The starting design was a 69-residue minibinder against disease resistance rpp8-like protein 2 from fabids, with one strand laid along a target strand and a helix resting on the adjoining sheet.

Target sequence: MPELEKLSKLKSLYFFSGSYTGKTMVCSMGGFAQLEVLKFWMLHELEEWIVEEQAMRRLKKLEIRSCKNLKVSTGLKHLKTIRELKVKDMPVEFTKAINEIIPF

Starting binder: QNLIPGAFAHEEGEDLSSLSFRFPANLPSEEIVKEIKESFEEDFNVEIKVERKGDYYYFKVVRVLSENQ

The binder's G6, F8, H10 and E12 made backbone hydrogen bonds along the target's K9 to F16, while its first helix covered the target's Y14, F16 and W41. Every structure and change in binding here was computed, not measured. Each round made replacements in the best binder so far, the reference.

My read on the opening round, E31->K, was probably no real difference in predicted affinity. Neither side chain at this helix position held a steady contact with the target, which may explain why reversing the charge mattered so little.

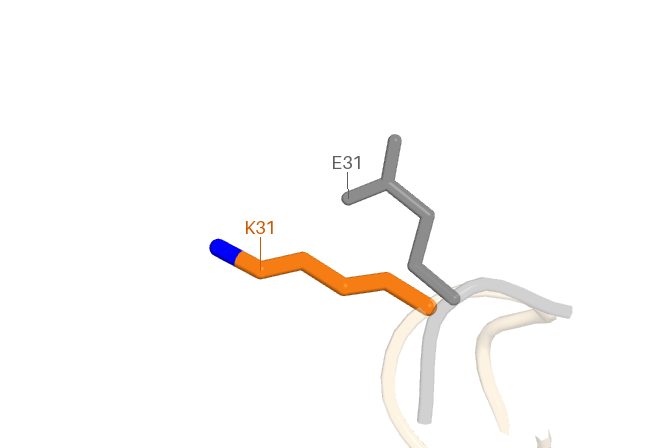
E31->K, with the old side chain gray and the new one orange; target residues, blue in the close-ups, are too distant to appear here. The close-ups each come from a single predicted structure, whose polar contacts are dashed; only those that persist from model to model count as bonds in the text.

Versus the reference, E11->R/F40->P was predicted to bind about equally well. In the strand, R11 still lay against the target's K9 and L10. In the helix, proline kept the target's Y14 but lost its F16. Proline usually strains a helix, so this tolerance was surprising. Neither replacement was kept.

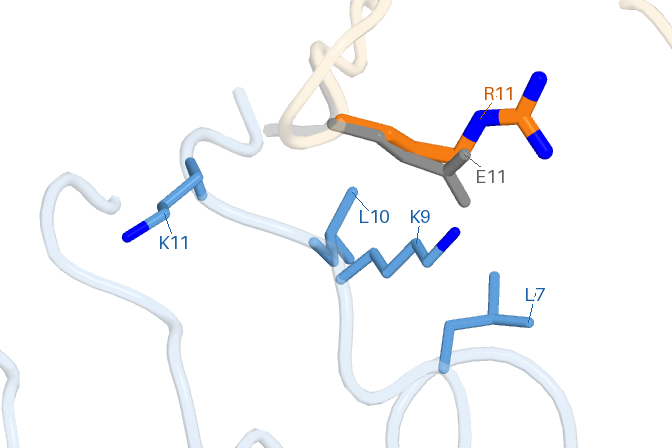
E11->R beside the target's L7, K9, L10 and K11.

For A7->L/H10->Y/F23->I, predicted binding was higher, and this became the reference. In the first strand, alanine had only grazed the target, whereas leucine packed against the target's F15. Y10 preserved the backbone bonds, and I23, on the second strand, still met the target's F16. Added hydrophobic contact may have helped, though no replacement was isolated.

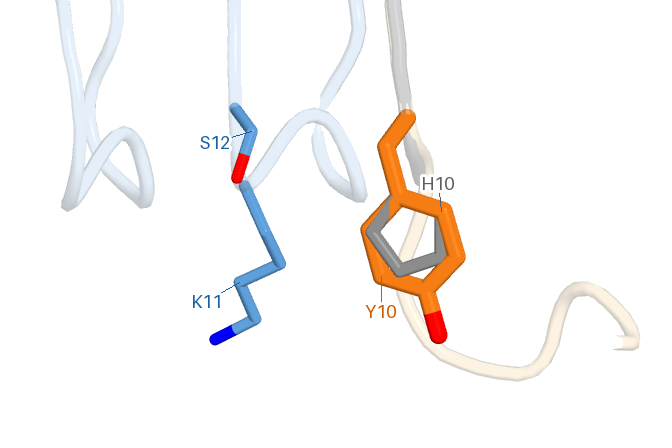
H10->Y beside the target's K11 and S12.

I read G6->S/D43->E as a probable loss in computed affinity. The loop serine added a hydrogen bond to the backbone of the target's S17. In the helix, the longer glutamate reached the target's S12 and V37, but kept the salt bridge to its K39 while losing that to K61. Perhaps the shorter aspartate fitted those lysines better.

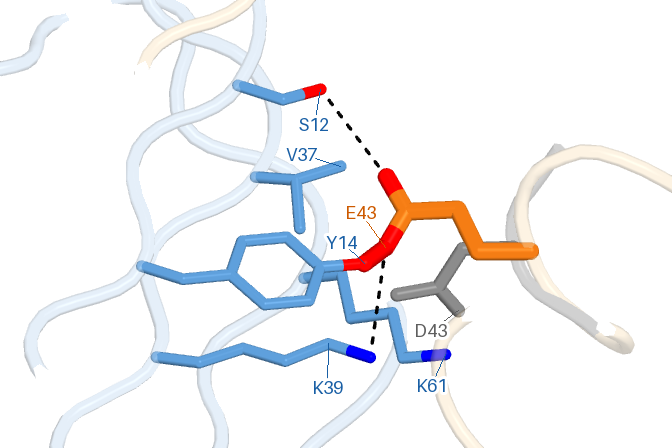
D43->E among the target's S12, Y14, V37, K39 and K61.

Against the reference, S39->Y/F44->N was expected to bind worse. Y39 exchanged a hydrogen bond with the target's K39 for one with its E63. N44 hydrogen-bonded to the target's Y14, where phenylalanine had packed. Giving up that aromatic contact was a plausible cost, but either helix replacement could have been responsible.

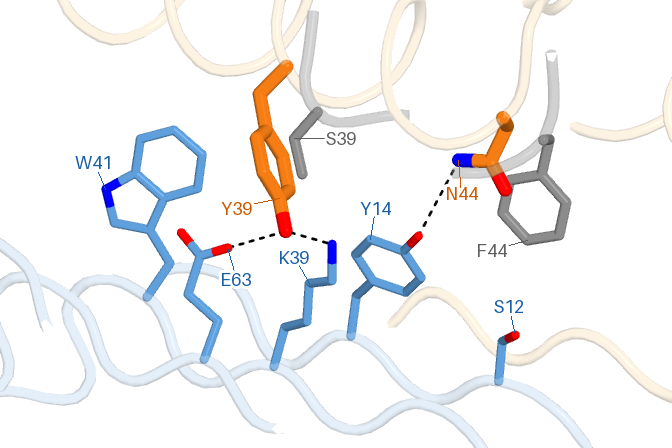
S39->Y/F44->N with the target's Y14, K39, W41 and E63.

With I23->L/E35->L, modelled binding held steady, and the reference stayed. L23 only brushed the target's F16. In the helix, L35 gave up the salt bridge to the target's R65 but still leaned on its W41, so hydrophobic packing may have compensated.

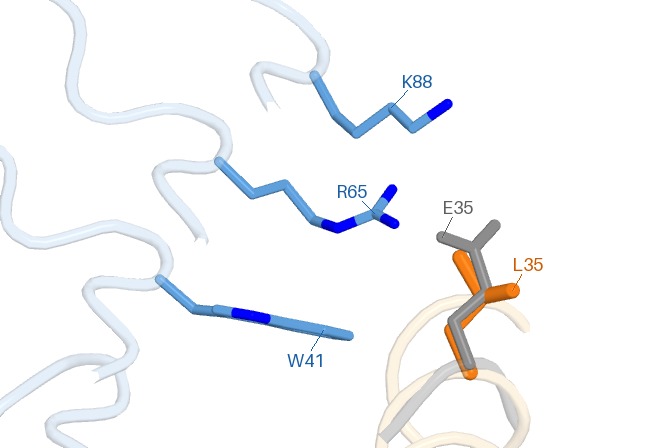
E35->L near the target's W41, R65 and K88.

My read on P28->V/N45->G was a probable gain in predicted affinity, and both loop replacements were carried forward. Valine came lightly against the target's S17 and M42, where proline had made no steady contact, and position 45 made none before or after. Such sparse contacts did not explain the gain.

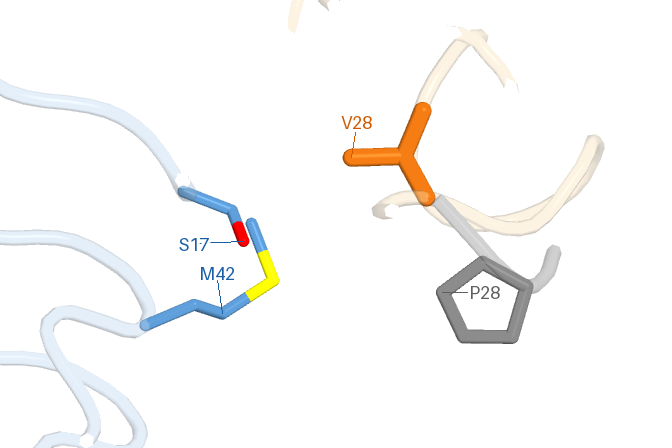
P28->V near the target's S17 and M42, with the old binder laid onto the new pose.

Compared with the reference, G6->Y/L7->S/E35->Y was predicted to bind far worse. The complex could not be placed reliably, leaving no new contacts to interpret. The round had put bulk where glycine bonded to the target's F16, removed the leucine against its L13 and F15, and taken away the acid facing its R65. Any of these could have mattered.

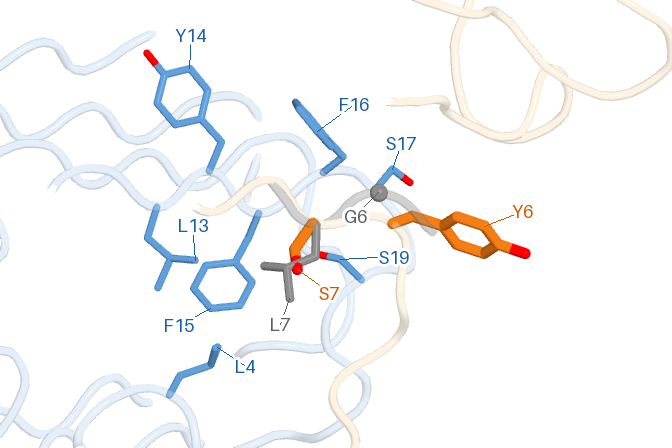
L7->S/G6->Y with nearby target residues, including L13, F15 and F16.

For E11->Q, computed binding was essentially unchanged, and it was not adopted. Glutamine rested on the target's K9 and L10 just as glutamate had, suggesting that this strand position did not need a negative charge.

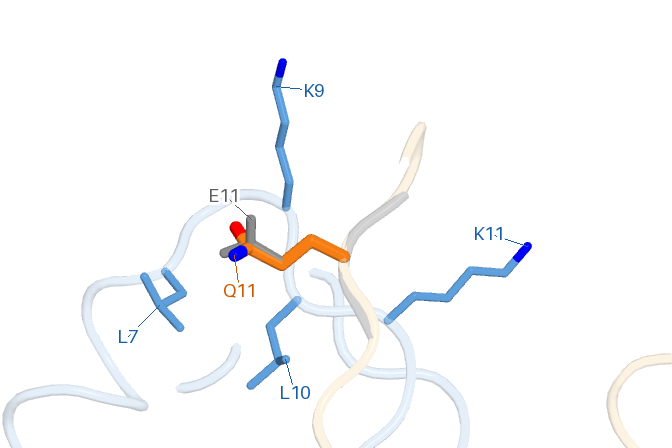
E11->Q beside the target's L7, K9, L10 and K11.

I took P5->Y/F8->M/S39->T as a probable loss in predicted affinity. Y5 stayed at the fringe in its loop, M8 kept the backbone bond and packing with the target's Y14, and T39 still met its K39 and W41. Methionine lacks a flat ring to set against tyrosine, but the contacts identified no cause.

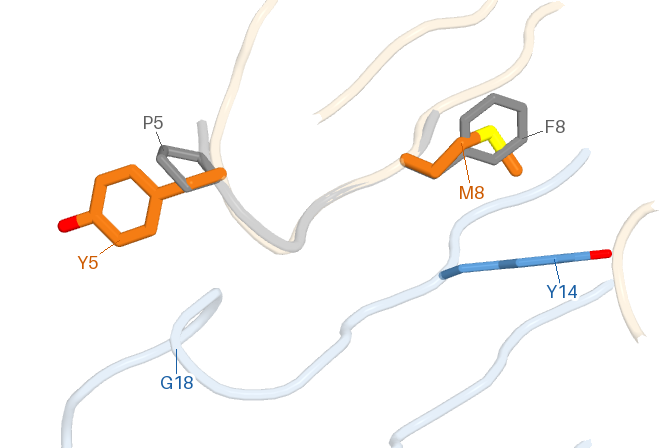
F8->M/P5->Y near the target's Y14 and G18.

Next to the reference, Y10->H/E35->Q/F40->D was expected to bind far worse, and no trustworthy arrangement emerged. Y10 had packed against the target's K11, E35 had paired with its R65, and F40 had covered its Y14 and F16. Burying aspartate against those rings would probably be costly, though it was never tried alone.

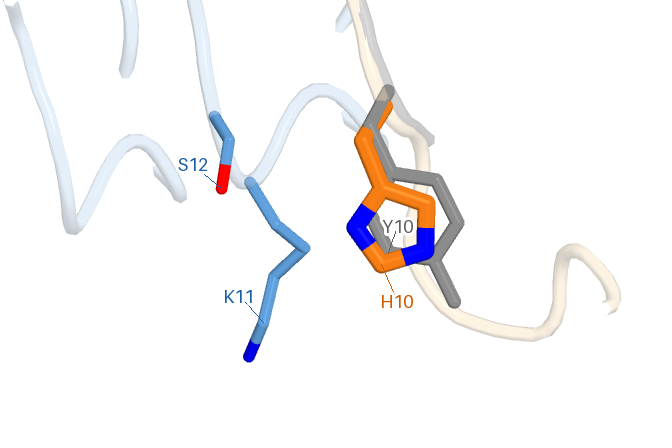
Y10->H beside the target's K11 and S12.

For E12->Y, predicted binding rose, giving a new reference. Glutamate, in the loop just past the first strand, had offered only a backbone bond to the target's K9. Tyrosine kept it, packed among the target's K9, K11, Q34 and E36, and hydrogen-bonded to that E36 and the Q34 backbone. A ring with a polar tip seemed well suited to these long polar side chains. The binder's E35 also gained a salt bridge to the target's K88.

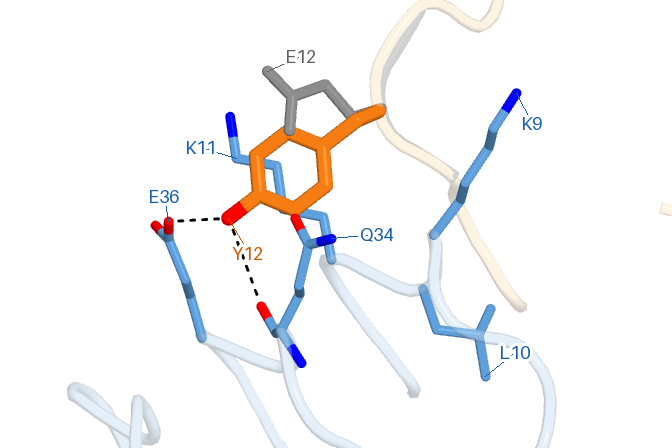
E12->Y among the target's K9, L10, K11, Q34 and E36.

My read on F8->I/Y12->R was a large loss in computed affinity. I8 kept its contacts with the target's Y14 and added its F16. R12 formed a salt bridge with the target's E36, but lost tyrosine's packing and brought positive charge near the target's K11. That probably hurt, although isoleucine may have shared the blame.

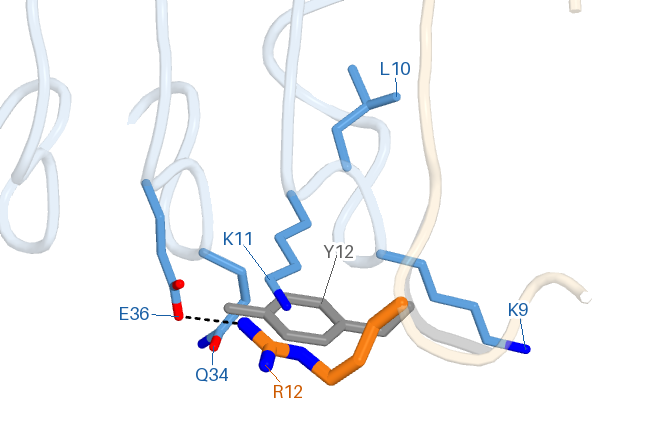
Y12->R among the target's K9, K11, Q34 and E36.

Versus the reference, E35->R was predicted to bind worse. Arginine still packed on the target's W41, but the salt bridges to its R65 and K88 disappeared, and like charges now met at R65. Since leucine had been tolerated in an earlier pair, repulsion may have mattered more than the missing acid.

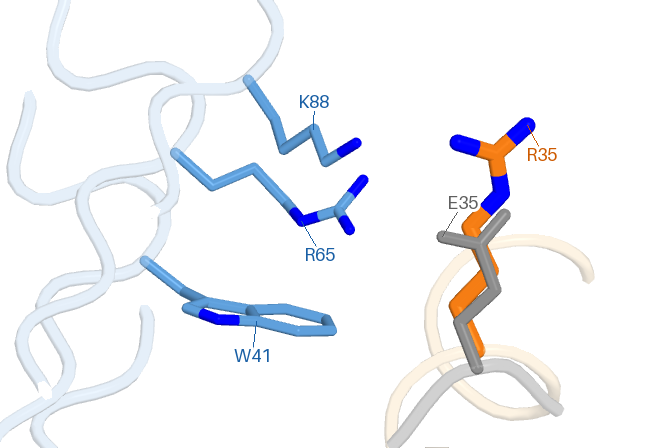
E35->R facing the target's W41, R65 and K88.

For E11->R, this time alone, modelled binding was far lower. The residue left the target's K9 and L10 and made backbone bonds with its K11 and S12, previously the partners of the binder's Y10, suggesting that the strand had slipped. Arginine had been tolerated alongside F40->P, so its effect apparently depended on the surrounding design.

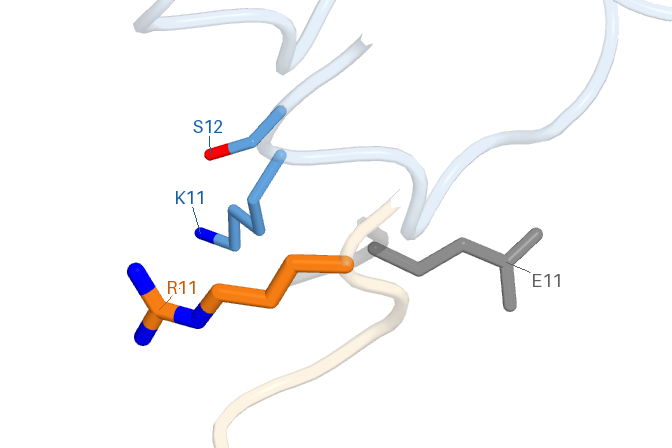
E11->R beside the target's K11 and S12, with the old binder laid onto the new pose.

I read L7->F/A9->F as a large drop in predicted affinity. F7 still met the target's F15, and F9 packed against its L10, which alanine had hardly reached. However, the binder's Y12, F21 and E35 lost contacts with the target's Q34, F16 and K88, respectively. The bulky rings may have nudged the strand out of place.

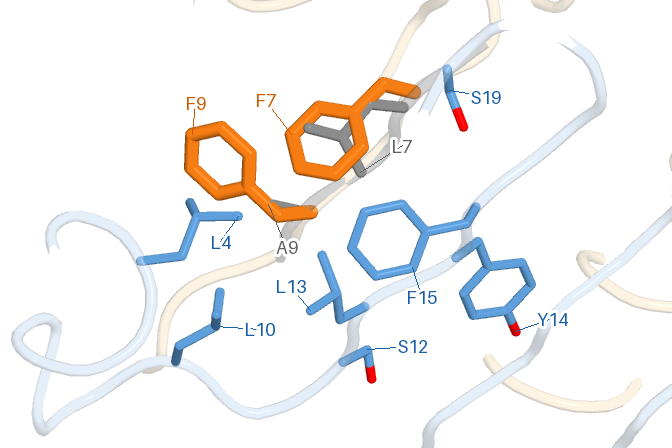
L7->F/A9->F near the target's L10, L13 and F15.

Relative to the reference, P24->K was expected to bind better, and it was kept. Neither residue steadily touched the target, and the binder's I23 even lost its packing on the target's F16. Removing proline may have eased the second strand, but the contacts offered no explanation.

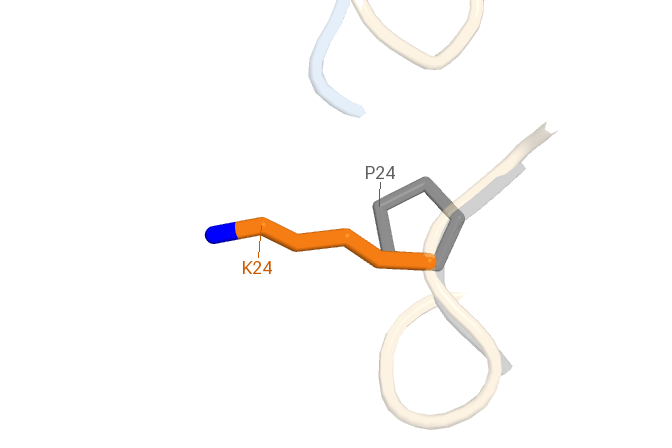
P24->K, with no target residue close enough to be drawn.

For K60->R, predicted binding stayed level, and the reference stood. This swap on the fourth strand preserved the charge at a position without steady target contact.

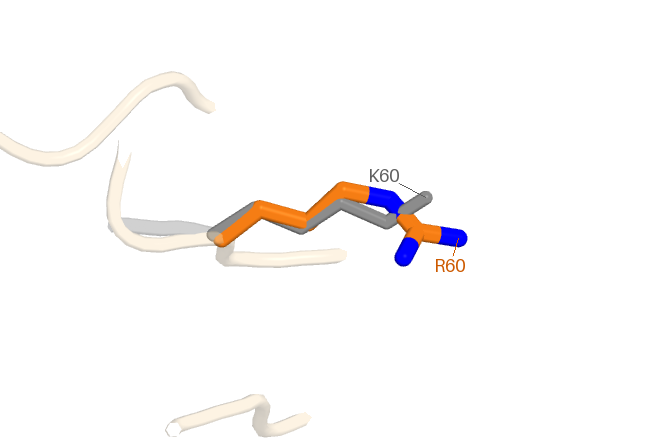
K60->R, with no target residue close enough to be drawn.

The best design overall carried A7->L/H10->Y/E12->Y/F23->I/P24->K/P28->V/N45->G. It had a confidently modelled interface and was predicted to bind far better than the start.

Final binder: QNLIPGLFAYEYGEDLSSLSFRIKANLVSEEIVKEIKESFEEDFGVEIKVERKGDYYYFKVVRVLSENQ

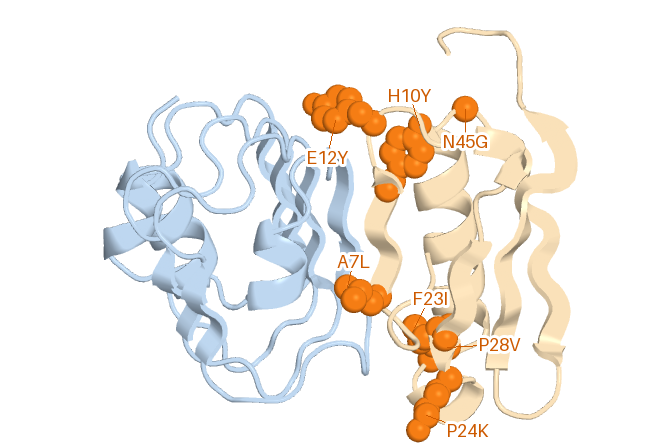
The final complex, with the target pale blue, the binder pale orange and the side chains that differ from the start as orange spheres.

The predictions favored a binder strand paired with the target's K9 to F16 through positions 6, 8, 10 and 12. Tyrosine at 12 was the clearest single gain at the interface. With less certainty, since they changed in groups, the predictions favored glycine at 6, leucine at 7, aromatics at 8 and 10, and a small residue at 9.

Along the helix, the favored design set hydrophobic I32, I36, F40 and F44 over the target's M42, W41, F16 and Y14. Small polar S39 and acidic D43 and E35 met the target's lysines and arginine, though leucine also seemed acceptable at 35. The predictions argued against arginine at 35, and at 11 or 12 in the later designs, and against crowding positions 7 and 9 with rings together.